# Mutating a nanobody against 8-oxo-dGTP diphosphatase

The target is 8-oxo-dGTP diphosphatase from Spirochaetaceae.

Target sequence: MEERLTTAGVLLRGGKVLLALRREGGSVGGLWEFPGGKVRRGEAPEEALVRELREELGLEVEVRECIYTGSFRNGQVRYTLLGFLVETEGEPRLNEMHADLRWWDVGSVREEILVPSDRPLLKALLYRSKE

Starting nanobody, numbered sequentially rather than by an antibody scheme: QVKLEESGGGSVQAGGSLRLSCAASGHIFGGNLMGWFRQVPGKEREGVARILTRGGSTWYADSVRDRFTISQDNAKNTVYLQMNSLKLEDTAIYYCTLLMPTPTDEYGWVSVWGQGTQVTVSS

Every structure here is computed, and every binding outcome is inferred from those models rather than measured.

## Design 1: glycine 31 to serine

Gly31, in the nanobody's CDR1, has no consistent contact with the target. Serine brings a predicted gain, and this design becomes the parent for the next mutation.

Ser31 grazes target Glu43 and Ala44, while binder Arg54 loses its hydrogen bond to the target's Gly42 backbone. These contacts hardly explain the gain; serine may help by making the loop less flexible.

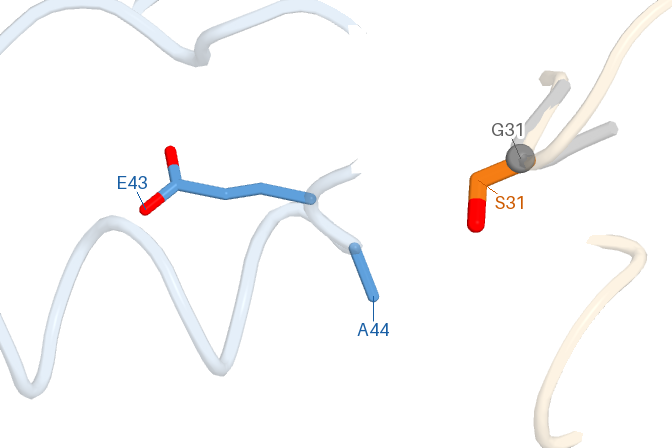
Glycine 31 to serine near target Glu43 and Ala44, with the old residue gray, the new one orange and target residues blue. In every panel, a dashed line is a polar contact in that particular model; the text goes by what most predictions agree on, which may be fewer bonds.

## Design 2: glycine 108 to valine and tryptophan 109 to tyrosine

In CDR3, Gly108 brushes target Glu3 and Arg4. Trp109 lies against target Glu3, Arg4, Leu5 and Val39, pairs backbones with Glu3 and hydrogen-bonds to the Val39 backbone. Together the mutations give a predicted gain, and both are kept.

Val108 rests against target Glu2. Tyr109 keeps the backbone pairing and its contacts from Glu3 to Leu5, but lets go of Val39. Valine's added surface and preference for extended backbones may suit this target strand, though neither mutation can be credited alone.

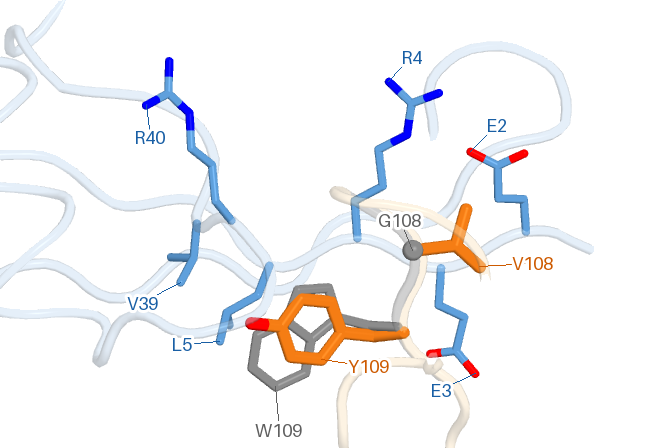
Glycine 108 to valine and tryptophan 109 to tyrosine, with target Glu2 through Leu5, Val39 and Arg40.

## Design 3: leucine 52 to threonine

Leu52, in CDR2, sits against target Pro45, Leu82 and Phe84. The result is a predicted gain, making this the new parent.

Thr52 keeps Pro45, leaves the other two, and hydrogen-bonds to target Glu46. Binder Leu33 now meets target Leu82, and binder Leu99 reaches target Leu5. A small hydroxyl-bearing residue probably suits this boundary between nonpolar and acidic surface.

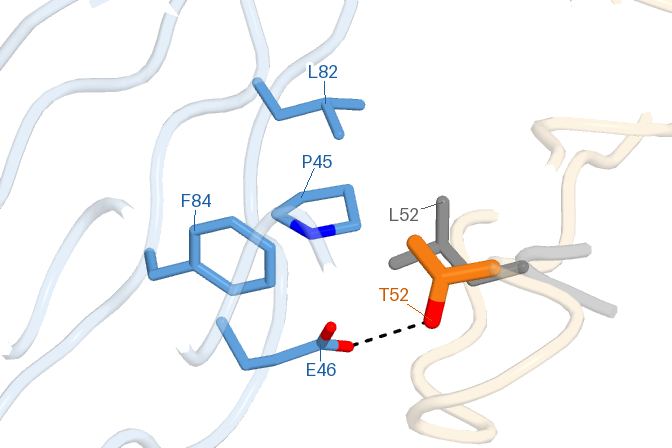
Leucine 52 to threonine, with target Pro45, Glu46, Leu82 and Phe84.

## Design 4: threonine 52 to leucine and leucine 99 to valine

Thr52 touches target Pro45 and bonds to Glu46, while Leu99 in CDR3 contacts target Glu3, Leu5 and Thr80. The pair produces a large predicted loss, so the parent stays.

Leu52 regains Phe84 but cannot make the Glu46 hydrogen bond, and the shorter Val99 misses Thr80. Binder Ser111 also loses its backbone bond to Glu3. Undoing the previous gain likely accounts for some of the loss, and the valine may add to it.

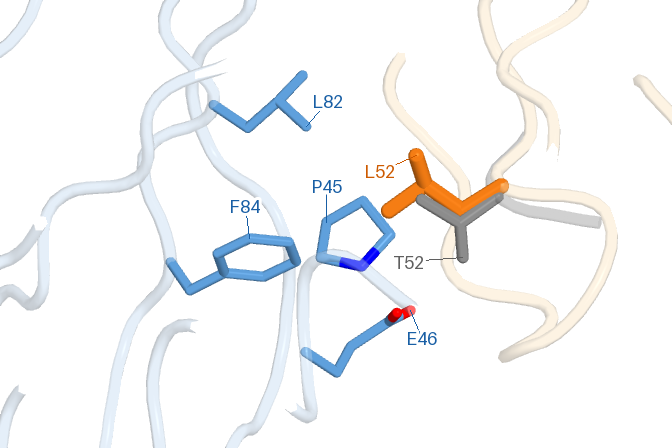
Threonine 52 to leucine, with target Pro45, Glu46, Leu82 and Phe84.

## Design 5: valine 110 to lysine

Val110, in CDR3, only skims target Glu3. Predicted binding is essentially unchanged, and the parent keeps valine.

Lys110 skims Glu3 too, without forming a salt bridge. An opposite charge nearby is no guarantee of a gain, perhaps because both groups remain surrounded by water.

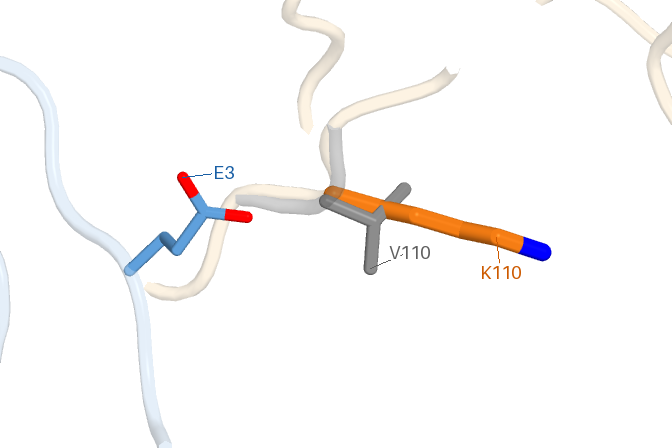
Valine 110 to lysine, with target Glu3.

## Design 6: threonine 104 to aspartate

Thr104, in CDR3, makes glancing contact with target Arg41. Aspartate causes a large predicted loss and is dropped.

Asp104 finds no lasting partner, the nanobody shifts on the target, and binder Thr52 leaves target Pro45. The old contact seems too slight to explain this; the new charge or lost branching may reshape the loop.

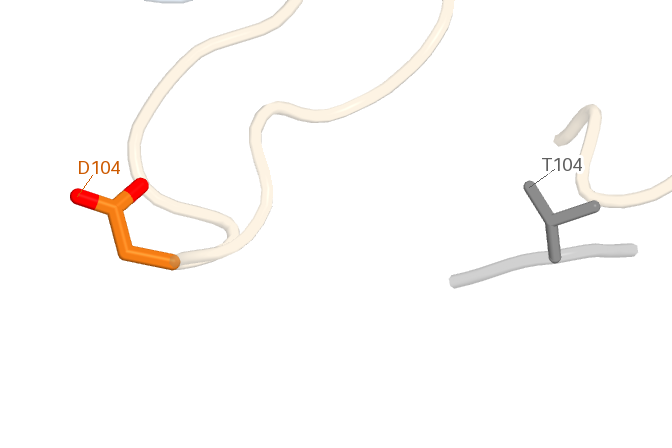
Threonine 104 to aspartate, with the parent overlaid on the new pose and no target residue near enough to draw.

## Design 7: glycine 55 to lysine

Gly55, in CDR2, lightly touches target Ala44 and Glu46. A large predicted loss follows, and the parent stands.

The variant cannot be placed reliably on the target, so its contacts are unknown. There may be too little room for lysine, or the turn may need backbone angles that favor glycine.

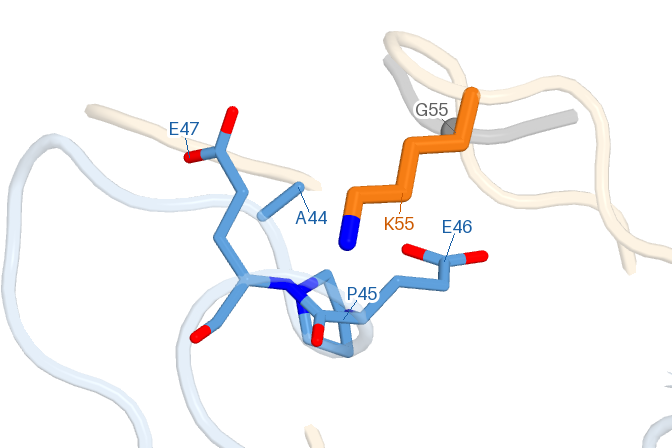
Glycine 55 to lysine, overlaid on the parent's pose, with target Ala44 through Glu47.

## Design 8: tyrosine 109 to phenylalanine

In the current parent, Tyr109 pairs backbones with target Glu3 and lies against Glu3, Arg4, Leu5 and Val39. The prediction stays level, and tyrosine is retained.

Phe109 preserves the backbone bond and the packing against Arg4, Leu5 and Val39. The ring and backbone appear to do the work, with little help from the hydroxyl.

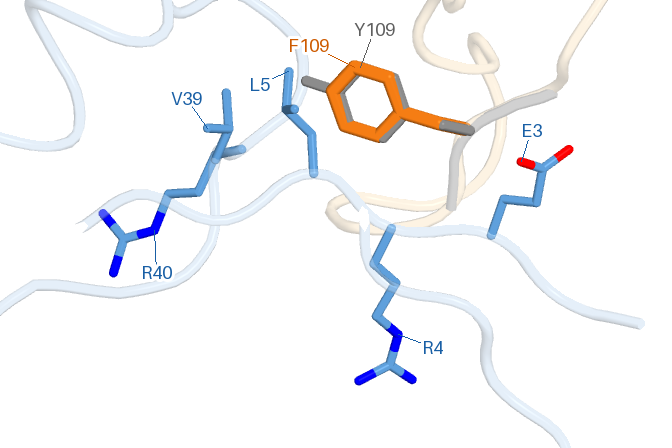
Tyrosine 109 to phenylalanine, with target Glu3, Arg4, Leu5, Val39 and Arg40.

## Design 9: aspartate 105 to glycine

Asp105, in CDR3, hydrogen-bonds through its backbone to target Arg41. With glycine the predicted loss is large, so aspartate remains.

No dependable binding arrangement emerges. Glycine could in principle make the same bond, but its flexibility may unsettle the loop that presents it.

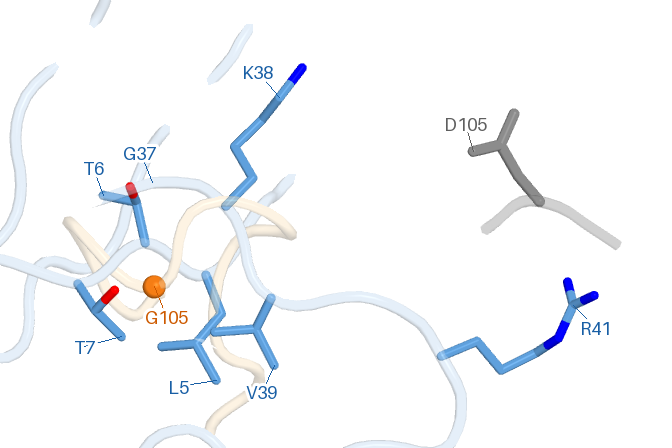
Aspartate 105 to glycine, overlaid on the parent's pose, with target residues including Leu5, Lys38, Val39 and Arg41.

## Design 10: arginine 54 to asparagine

Arg54, in CDR2, rests on target Ala44 and forms a salt bridge with Glu47. Asparagine makes no appreciable predicted difference and is not adopted.

Asn54 keeps Ala44 but lacks the salt bridge. That bridge seems to be worth little, possibly because the cost of shedding water offsets the attraction.

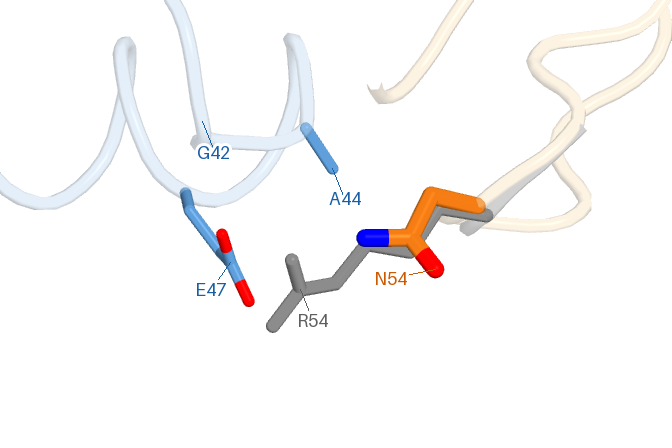
Arginine 54 to asparagine, with target Gly42, Ala44 and Glu47.

## Design 11: serine 57 to threonine

Ser57, in CDR2, hydrogen-bonds to target Glu46. This mutation yields a large predicted loss and is discarded.

The model no longer settles on a clear placement. Threonine still offers a hydroxyl, so its extra methyl may crowd the site or turn that hydroxyl away from Glu46.

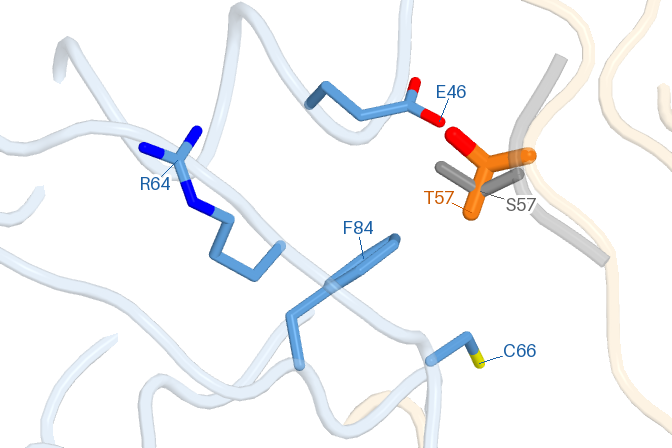
Serine 57 to threonine, overlaid on the parent's pose, with target Glu46, Arg64, Cys66 and Phe84.

## Design 12: arginine 50 to proline

Arg50, at the start of CDR2, leans on target Thr69. The design shows a large predicted loss, leaving the parent in place.

Pro50 still touches Thr69, and binder Trp59 and Thr102 even gain hydrogen bonds. However, binder Asp62 leaves target Tyr127, and binder Leu99 leaves target Thr80. Proline probably distorts the strand supporting CDR2, with effects across the interface.

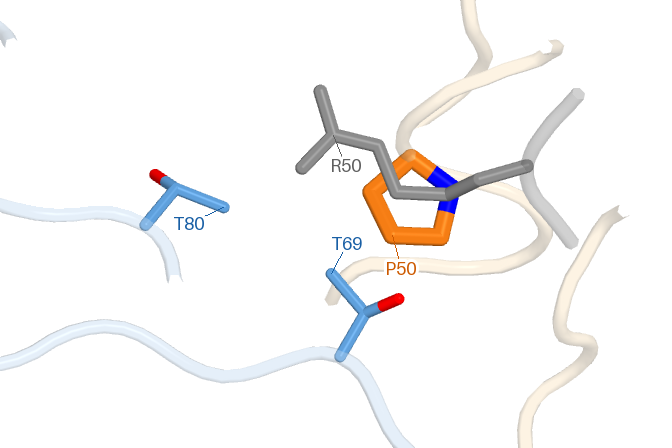
Arginine 50 to proline, with target Thr69 and Thr80.

## Design 13: aspartate 105 to tryptophan

The parent's Asp105 makes its backbone hydrogen bond to target Arg41. Tryptophan leads to a large predicted loss and is set aside.

The complex is too uncertain to show new contacts. Since both glycine and tryptophan fare badly, bulk alone is an unlikely explanation; aspartate may help maintain the loop's shape.

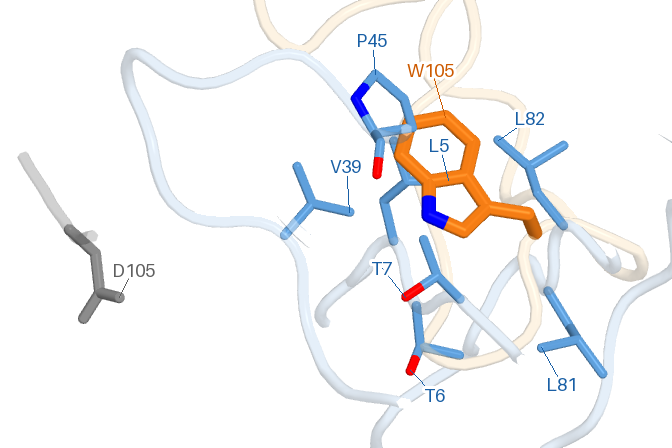
Aspartate 105 to tryptophan, overlaid on the parent's pose, with target residues including Leu5, Val39, Pro45 and Leu82.

## Design 14: proline 101 to isoleucine and valine 110 to arginine

In CDR3, Pro101 lies against target Arg41, and Val110 grazes target Glu3. The predicted outcome is about even, and neither mutation is carried forward.

Ile101 and Arg110 make much the same contacts as before. Both positions seem tolerant, although opposing effects could cancel.

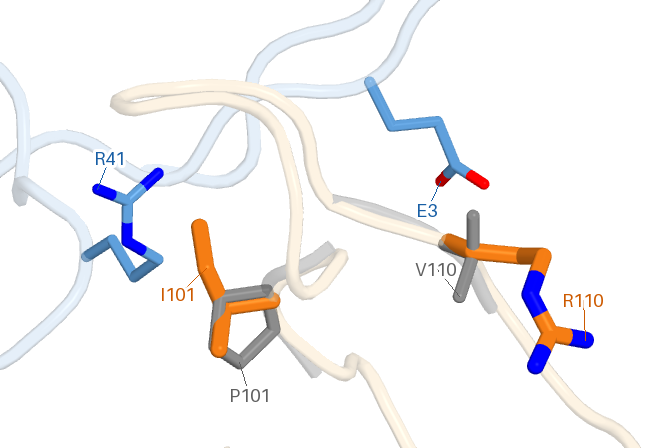
Proline 101 to isoleucine and valine 110 to arginine, with target Glu3 and Arg41.

## Design 15: proline 103 to tryptophan

The backbone of Pro103, in CDR3, accepts a hydrogen bond from target Arg41. Here the prediction is a large loss, and proline stays.

The variant has no trustworthy position on the target. Removing proline may loosen the loop, or the bulky indole may not fit.

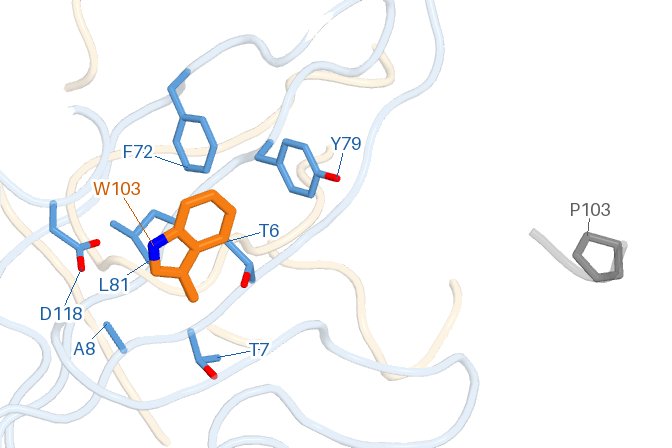
Proline 103 to tryptophan, overlaid on the parent's pose, with target residues including Thr7, Phe72, Tyr79 and Leu81.

## Design 16: tyrosine 109 to proline

Binder Tyr109 contacts target Glu3, Arg4, Leu5 and Val39, with a backbone-to-backbone bond to Glu3. Proline incurs a large predicted loss and is not kept.

No convincing complex is modelled. Unlike tryptophan, tyrosine and phenylalanine, proline has neither an aromatic ring nor a backbone NH, so it likely disrupts both packing and strand pairing.

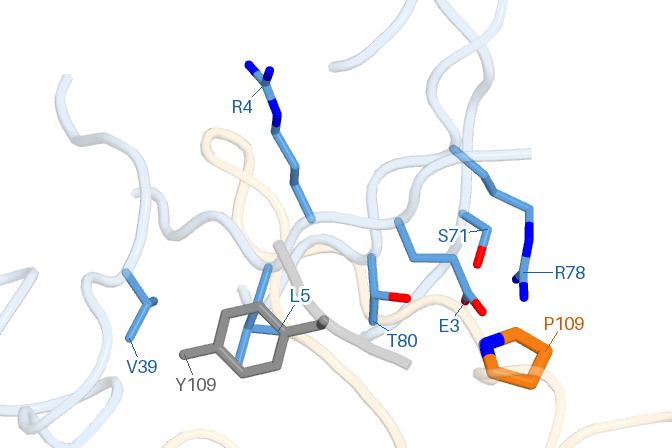
Tyrosine 109 to proline, overlaid on the parent's pose, with target residues including Glu3, Arg4, Leu5 and Val39.

## The final design and what the predictions favor

Design 3 is the best overall, with a large predicted gain over the start and a confidently modelled interface. It carries glycine 31 to serine, leucine 52 to threonine, glycine 108 to valine and tryptophan 109 to tyrosine.

Final sequence: QVKLEESGGGSVQAGGSLRLSCAASGHIFGSNLMGWFRQVPGKEREGVARITTRGGSTWYADSVRDRFTISQDNAKNTVYLQMNSLKLEDTAIYYCTLLMPTPTDEYVYVSVWGQGTQVTVSS

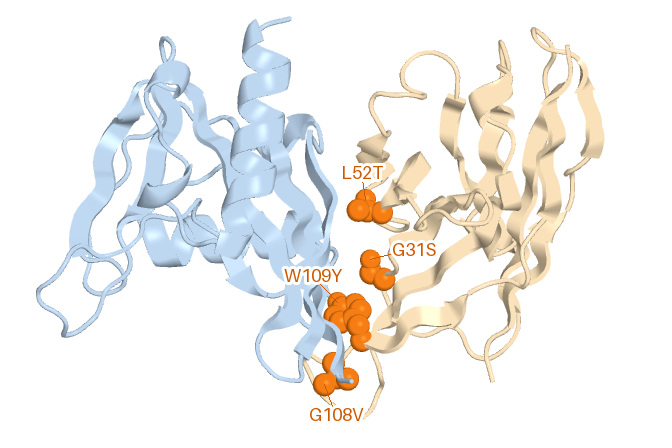
The final complex, with the target pale blue, the binder pale orange and the mutated side chains as orange spheres.

The predictions favor a CDR3 that pairs with the target strand from Glu2 to Leu5, using tyrosine or phenylalanine at 109 alongside Val108, with Leu99 reaching target Thr80. They also favor keeping Pro103, Thr104 and Asp105 around target Arg41. Binder Glu106 and Tyr107 engage target Arg40, though neither is tested by mutation.

In CDR2, the models prefer small hydroxyl-bearing residues facing target Glu46, specifically threonine at 52 and serine at 57, with glycine at 55. Binder Trp59, also untested, covers target Cys66 through Thr69. In CDR1, serine is preferred to glycine at 31.

Binder positions 54, 101 and 110 accept the substitutions tried without predicted benefit. The predictions argue against proline at 50 or 109, larger side chains at 55, 57 or 103, aspartate at 104, and replacing Asp105, even though some of these positions touch the target only lightly or through their backbone.